# A helical minibinder against L-threonylcarbamoyladenylate synthase

An arginine projects from a helix at one edge of this site on bacterial L-threonylcarbamoyladenylate synthase, beside a stretch of proline-bearing loops. A 63-residue minibinder lies across both.

Target sequence: MQTLHAEEAAIARAAELLRAGEVVAYPTETRYGLAVRFDDGDAIARLVAVKGRGDQPLSVLVSNHEMLERVVDPSAISRRARELMTRHWPGPLTLVLPGRNTLHRALRNAEGGVGVRISPDPVAAALVDAAGLPLTATSANLSSEPAASSAEEAALAGVALILDDGPRDGQPSTVAVVSGEAVKVLRAGGVAL

Starting binder: NTRRKLETYARIKIQIKDFNLPSYEEAKKISLEVLKENGYSEEDLKLFEKLLEEEHKKYFGER

Folding the sequences together gives this model.
């Protein structure tokens, strides 16, 4: 396990590890998160093992609409959801959208929905870009513990690399389900809806 | 610190361009409203406008 300051070379190293199926800890605009590539079942299993017992769906970070389309069919994105994206992305808003049937079950809830966000954090955004594919997003903590607010707290057993960019103590993202024109807030957070 | 955040915000706003194109001016207006709601200063807003224009030129060329 290695901790590196989140400079361009360290982010490139982290992206290589993610593509190889390793677990990386990284800062976001809320707290520190854990990432694996979204399409690797063995990598997802490693992430779940880092957190311990948990059965909550993992959300996904993307950096652009091409990545979003790998996770959600664009025809399933309502006009209301697009309006929320336009206003609040990048930002601490996680939208639960109809996920593609090909997504790993750990990413989908019981209704087949996947939580998606575009992070405004300079390190998180650069990491997703450098990896070139959607990354899982979940707090960097054991399941029963508070989310990590520093690289030190994100140093969990099984993490291959930790990107350190100082402390993070933002509010959790707001989580909202969008069904047609209806918006249901599942968790109030950094975006008021 | 603040400059990094604004650069990242501006770049992503331009890159997610498939939301309502004639919307550059509308996207700029919405972004300024959101940044102001989030406590960014008048100086930060002026910096953001400059960075957004620079990202737009970089992505779409000099126009």
């Amino acid at each position: 396990m290695q901790t590196l300051h989140a400079e361009e070379a360290a982010i490139a190293r982290a992206a290589e590890l993610l593509r190889a199926g390793e677990v990386v800890a990284y800062p976001t605009e809320t707290r520190y998160g854990l990432a694996v590539r979204f399409d690797d079942g063995d990598a997802i299993a490693r992430l779940v093992a880092v957190k311990g017992r948990g059965d909550q769906p993992l959300s996904v970070l993307v950096s652009n609409h091409e990545m979003l389309e790998r996770v959600v069919d664009p025809s399933a994105i309502s006009r209301r959801a697009r309006e929320l994206m336009t206003r609040h992305w990048p930002g601490p808003l996680t939208l639960v959208l109809p996920g593609r049937n090909t997504l790993h079950r750990a990413l989908r809830n019981a209704e087949g929905g996947v939580g998606v966000r575009i992070s405004p954090d300079p390190v998180a955004a650069a990491l997703v870009d450098a990896a070139g594919l959607p990354l899982t997003a979940t707090s960097a903590n054991l399941s029963s513990e508070p989310a990590a607010s520093s690289a030190e707290e994100a140093a969990l057993a099984g993490v291959a690399l930790i990107l350190d960019d100082g402390p993070r103590d933002g509010q959790p993202s707001t989580v909202a389900v969008v069904s047609g024109e209806a918006v249901k807030v599942l968790r109030a957070g950094g975006v008021a809806l | 610190n603040t400059r990094r955040k604004l650069e990242t915000y501006a770049r992503i706003k331009i890159q997610i361009k498939d939301f309502n194109l004639p919307s550059y001016e509308e996207a700029k207006k919405i972004s300024l409203e959101v940044l102001k709601e989030n406590g960014y200063s008048e100086e930060d807003l002026k910096l953001f406008e400059k960075l957004l224009e620079e990202e737009h030129k970089k992505y779409f060329g000099e126009r």

That arginine is the target's R87, which meets I30, E33, V34 and E37 of the binder's second helix. The binder's first helix runs past the target's P122, P90 and W89 toward H65 and M85. All structures and outcomes here are computed, with no affinity measurement behind them. Each variant is compared with the parent sequence, the best design up to that point, and changes always refer to the binder.

## The first helix and the loop after it

K13E, Q15R, I16L and F19N together may render the binder far less potent than the parent sequence. In the parent, K13 hydrogen-bonds to the backbone of the target's T86 and W89, I16 lies against W89 and I118, and F19 covers H65, R82 and M85, while Q15 only grazes S63. The variant has no reliable pose. Reversing the charge at 13 is a plausible cause, but the changes cannot be separated.

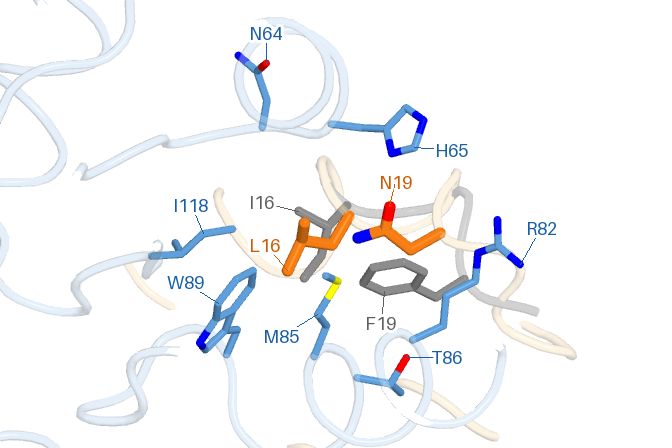
F19N and I16L near the target's H65, M85, W89 and I118, with old side chains gray, new ones orange and target residues blue. Dashes in these pictures mark polar contacts in a single prediction; the description keeps to bonds found in a majority of the models.

The model suggests that E7K, R11K, A27N and R63K raise affinity. In the first helix, K11 forms a salt bridge with the target's D129, where R11 had no steady partner. The other positions stay clear of the target before and after. The new ion pair is the likeliest explanation, though it is not isolated, and the whole set enters the parent sequence.

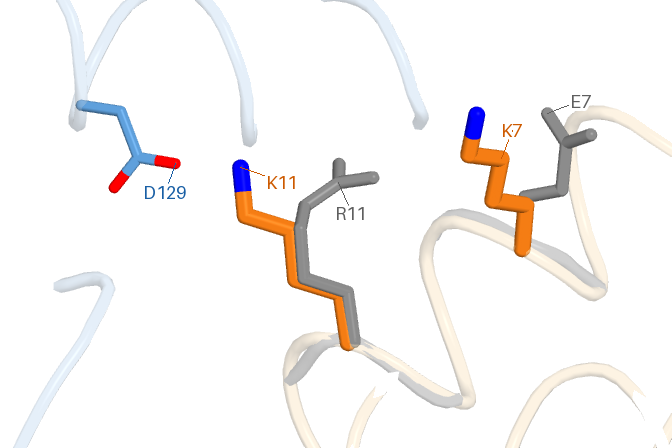
R11K and E7K, shown with the target's D129.

With P22I and K46E, the predicted interface is better again, and both are carried forward. Loop residue 22 rests on the target's T86 as either proline or isoleucine, and the binder's N20 now hydrogen-bonds to that threonine. Removing the proline ring may let the end of the first helix settle. Position 46, in the third helix, touches the target in neither form.

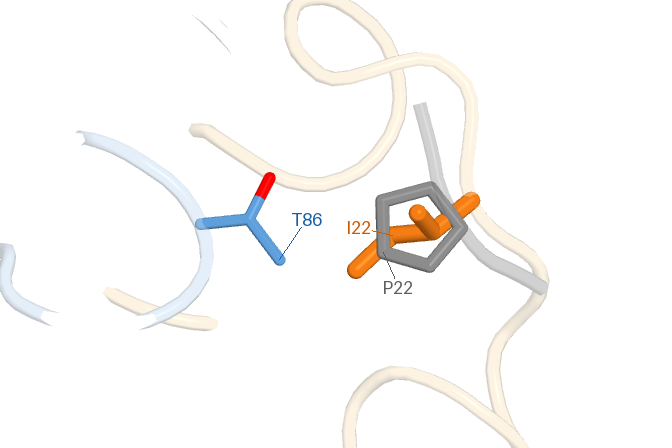
P22I beside the target's T86.

## The P90 loop and the H65 patch

Predicted binding after Y9M and E37Q is far worse than the parent's. The binder loses the aromatic ring lying on the target's P90 and a carboxylate paired with R87, and it cannot be placed with confidence. Aromatic rings stack well on proline, and neutral glutamine cannot form a salt bridge, so either loss could matter.

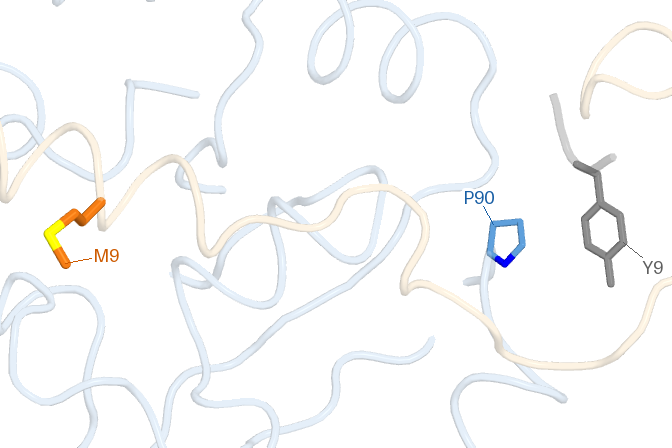
Y9M at the target's P90, with the variant overlaid on the earlier pose.

Y9Q with I12D may leave the binder much less potent. Both original side chains cover the target's P90, and I12 also reaches I118. No dependable pose emerges, probably because an amide and a carboxylate are costly to bury against this nonpolar surface.

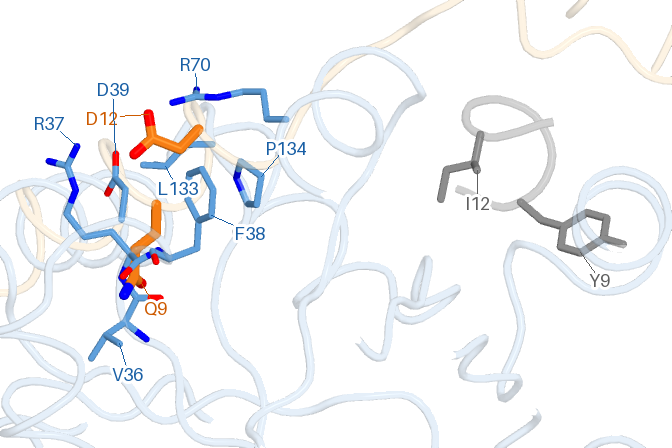
I12D and Y9Q overlaid on the earlier pose, with target residues including V36, R37, F38 and L133.

For Y9R and F19M, the model suggests a steep fall in affinity, again without a settled pose. Y9 gives up its place on the target's P90. F19, in this parent, fits among H65, L68, I77, R82 and M85 and hydrogen-bonds to R82 through its backbone. Methionine remains hydrophobic, so I suspect the charge at 9 more.

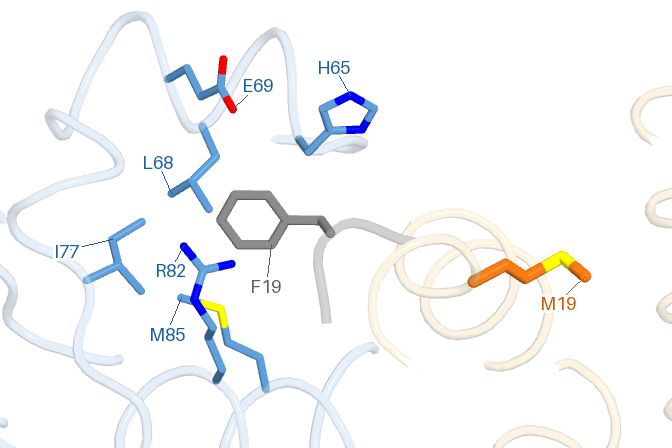
F19M among the target's H65, L68, I77, R82 and M85, overlaid on the earlier pose.

K17M, F19W and D44E give a likely better predicted interface and join the parent sequence. W19 keeps the contacts with the target's H65, L68, I77 and M85 but drops those with R82. Positions 17 and 44 have no steady target contact in either form. The broader indole may cover this largely hydrophobic patch better, although the gain belongs to the set.

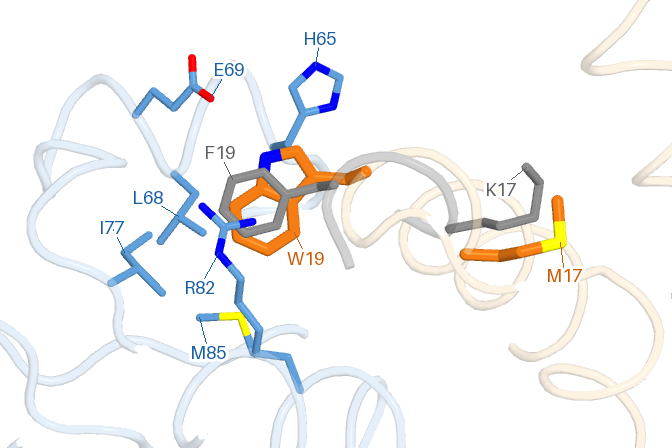
F19W and K17M, with the target's H65, L68, I77 and M85.

After K5E and W19D, computed binding is on par with the parent's, and the parent stays. E5 lies on the target's P122 as K5 did. D19 abandons L68, I77 and M85 but still touches H65 and hydrogen-bonds to its backbone. The binder's Q15 gains contact with N64, while N20 loses packing on R82 and the bond to its backbone. Apparently polar contacts can stand in for the large ring here.

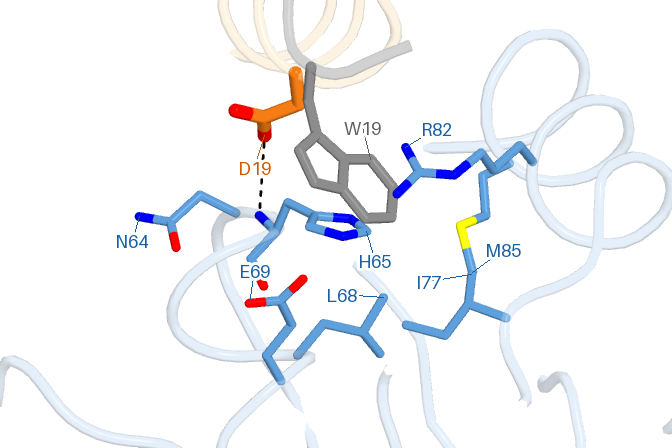
W19D near the target's N64, H65, L68 and M85.

## Around R87 and R82

I30V and V34I may make the binder less potent. Both second-helix positions still lean on the target's R87, with a little bulk moved from one to the other, but the binder's I16 loses contact with I118. The fit around the arginine may influence how the first helix sits, though these contacts do not establish a cause.

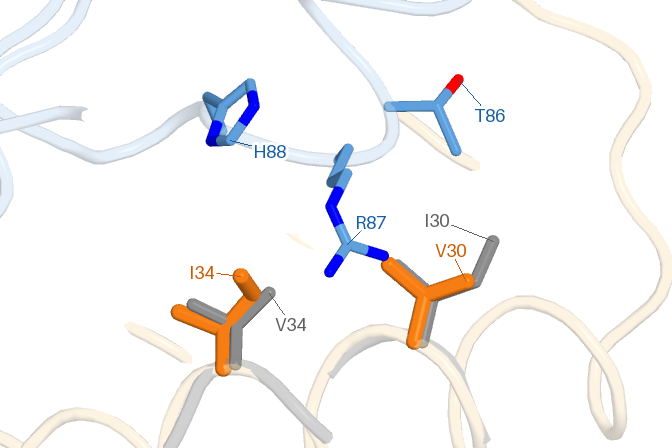
I30V and V34I by the target's T86, R87 and H88.

The model puts affinity far lower with Q15L, I22Y, E33M and E37Y, and finds no convincing pose. In the parent, Q15 skims the target's S63 and N64, I22 rests on T86, and the glutamates pair with R87. Leaving that arginine without acidic partners seems the most serious loss.

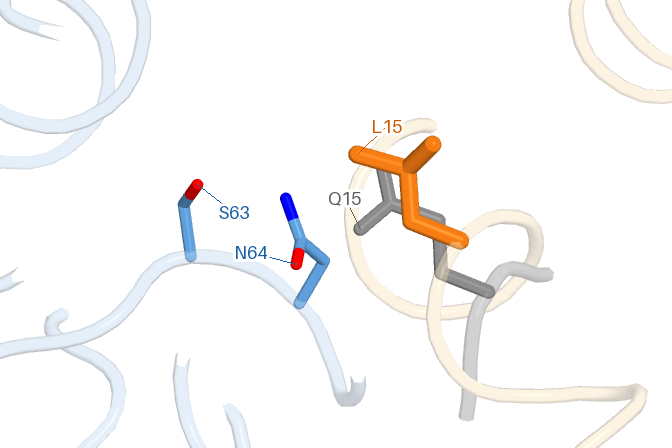
Q15L beside the target's S63 and N64.

With K5A and N20R, the predicted interface is about equal to the parent's, so neither is kept. A5 hardly reaches the target's P122, suggesting that the lysine's packing there adds little. R20 retains N20's hydrogen bonds to T86 and the R82 backbone, and still lies against R82, but loses the bond to its side chain. The binder's I16 also leaves I118, so that loss need not be costly by itself.

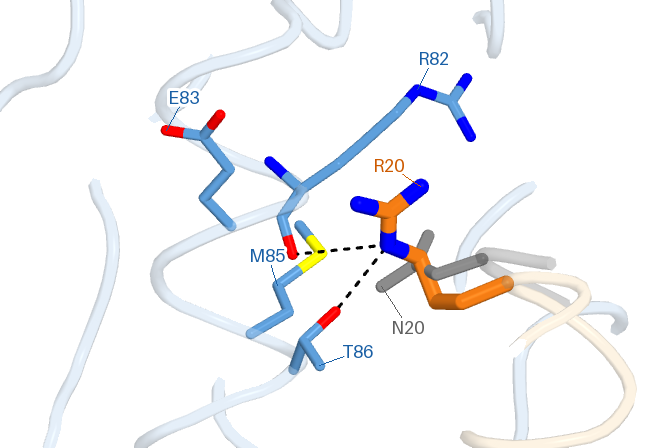
N20R with the target's R82, E83, M85 and T86.

Binding after Y9F, Q15Y, I22L and E37I is predicted to be far worse. Locally, much looks reasonable: F9 touches the target's P90 and P120, Y15 lies on S63 and N64, and L22 stays on T86. However, I37 has no steady contact, the binder's V34 comes off R87, and N20 loses a hydrogen bond to R82. I infer that added packing along the first helix does not compensate for a looser hold on R87.

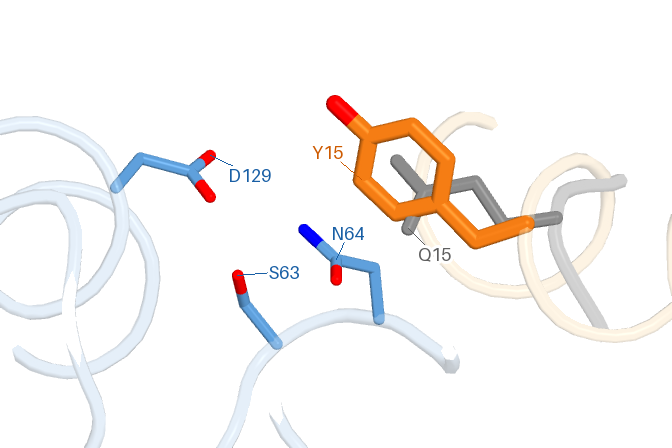
Q15Y with the target's S63, N64 and D129.

## The W89 backbone and the flanks of the site

Y9V, K13E and I16D may weaken binding greatly. The pose shifts. V9 and E13 still touch the target's P90, but the backbone hydrogen bonds to T86 and W89 disappear, as expected when a lysine donor becomes a carboxylate. D16 leaves W89 and I118 for N64 and the H65 backbone, and the binder's N20 loses its hydrogen bonds to R82.

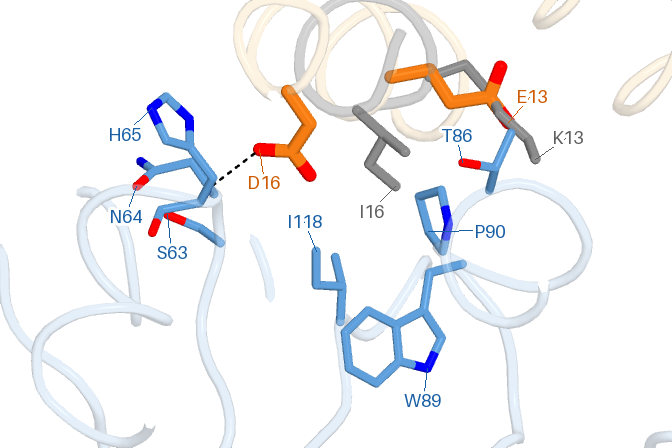
I16D and K13E near the target's N64, H65, T86, W89 and P90.

The model suggests much lower affinity for K13F, E33K and E37M, with the binder in a different pose. F13 lands on the target's P122, K33 has no steady partner, and M37 merely brushes E29 and G170. The ring cannot donate hydrogen bonds to the T86 and W89 backbone, and the salt bridges to R87 are gone, so these polar contacts probably help set the orientation.

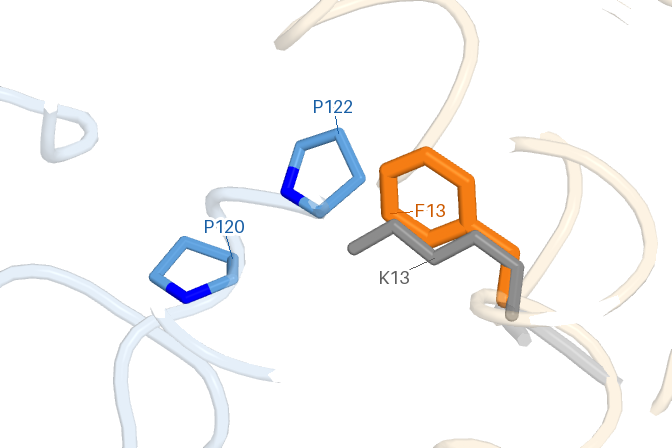
K13F near the target's P120 and P122, with the old binder overlaid on the new pose.

K11F, I12Y and N20D give a likely poorer predicted interface. Y12 keeps the target's P90 and I118, reaches S63 and A125, and hydrogen-bonds to D129 and the A125 backbone. Meanwhile F11 cannot maintain the salt bridge to D129, D20 keeps T86 but loses R82, and the binder's I22 lifts off T86. The tyrosine's added contacts apparently fail to offset these losses.

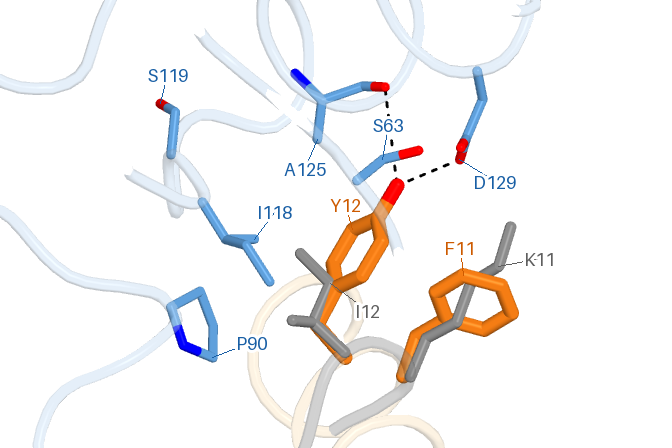
I12Y and K11F with the target's P90, I118, A125 and D129.

Predicted binding after K11N and I22Y is worse than the parent's. Shorter, neutral N11 scarcely reaches the target's D129. Y22 still sits on T86, but the binder's N20 loses its contacts with R82. Since some of those were lost without penalty in the K5E and W19D variant, the missing salt bridge is the stronger suspect.

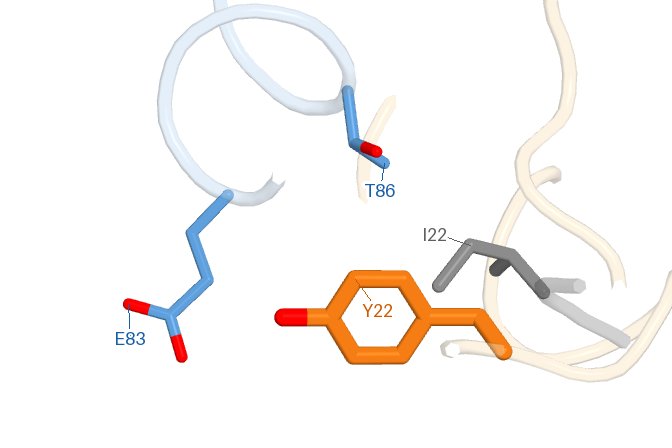
I22Y beside the target's E83 and T86.

R4Y, T8M, K13N and E33Y may render the binder far less potent, and no credible pose is found. In the parent, R4 and T8 rest on the target's P122, and R4 pairs with D165 despite lying near the like-charged R168. Those positions change along with K13's backbone bonds and E33's bridge to R87, so no single cause can be assigned.

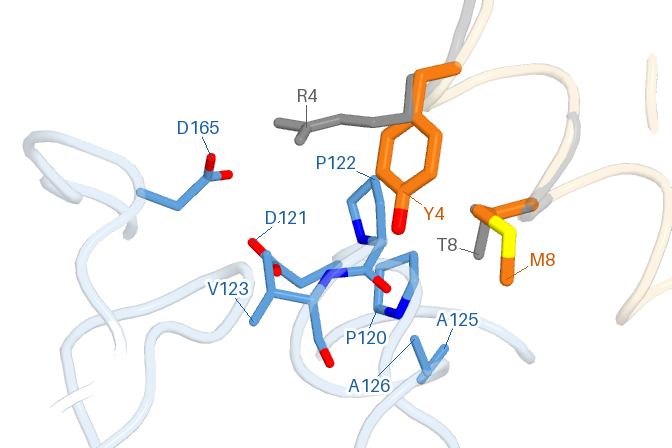
R4Y and T8M near the target's P122 and D165, overlaid on the earlier pose.

## What the site asks of a binder

The best design carries E7K, R11K, K17M, F19W, P22I, A27N, D44E, K46E and R63K. It has a confidently modelled interface and is predicted to bind far better than the starting sequence.

Final binder: NTRRKLKTYAKIKIQIMDWNLISYEENKKISLEVLKENGYSEEELELFEKLLEEEHKKYFGEK

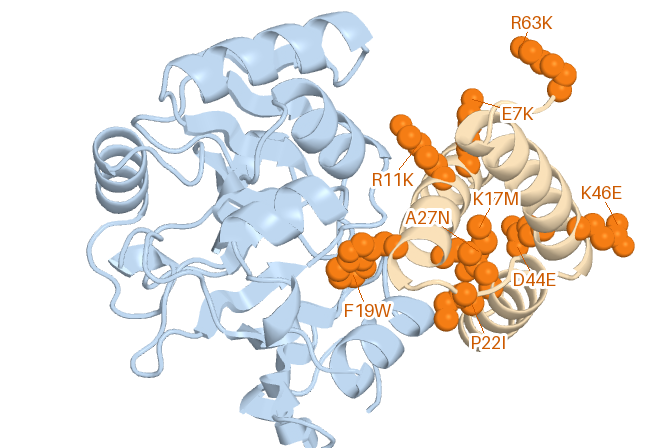
The final complex, with the target pale blue, the binder pale orange and side chains that differ from the start as orange spheres.

The predictions favor a first helix with tyrosine at 9 and isoleucines at 12 and 16, covering the target's P90, I118 and W89. They favor lysine at 13 for the T86 and W89 backbone and lysine at 11 for D129, with R4 retained near D165 and T8 on P122. On the second helix, they favor glutamates at 33 and 37 to pair with the target's R87, supported by I30 and V34.

Binder positions 5, 19 and 20 look more tolerant. Tryptophan suits 19, but aspartate is accommodated, and 20 accepts asparagine or arginine, with I22 nearby on the target's T86.

Every variant that alters binder position 9, 13, 33 or 37 is predicted to bind far worse, though always alongside other changes. The predictions thus argue against replacing those residues, putting acids at 12 or 16, or trading the salt bridges to the target's R87 and D129 for extra packing.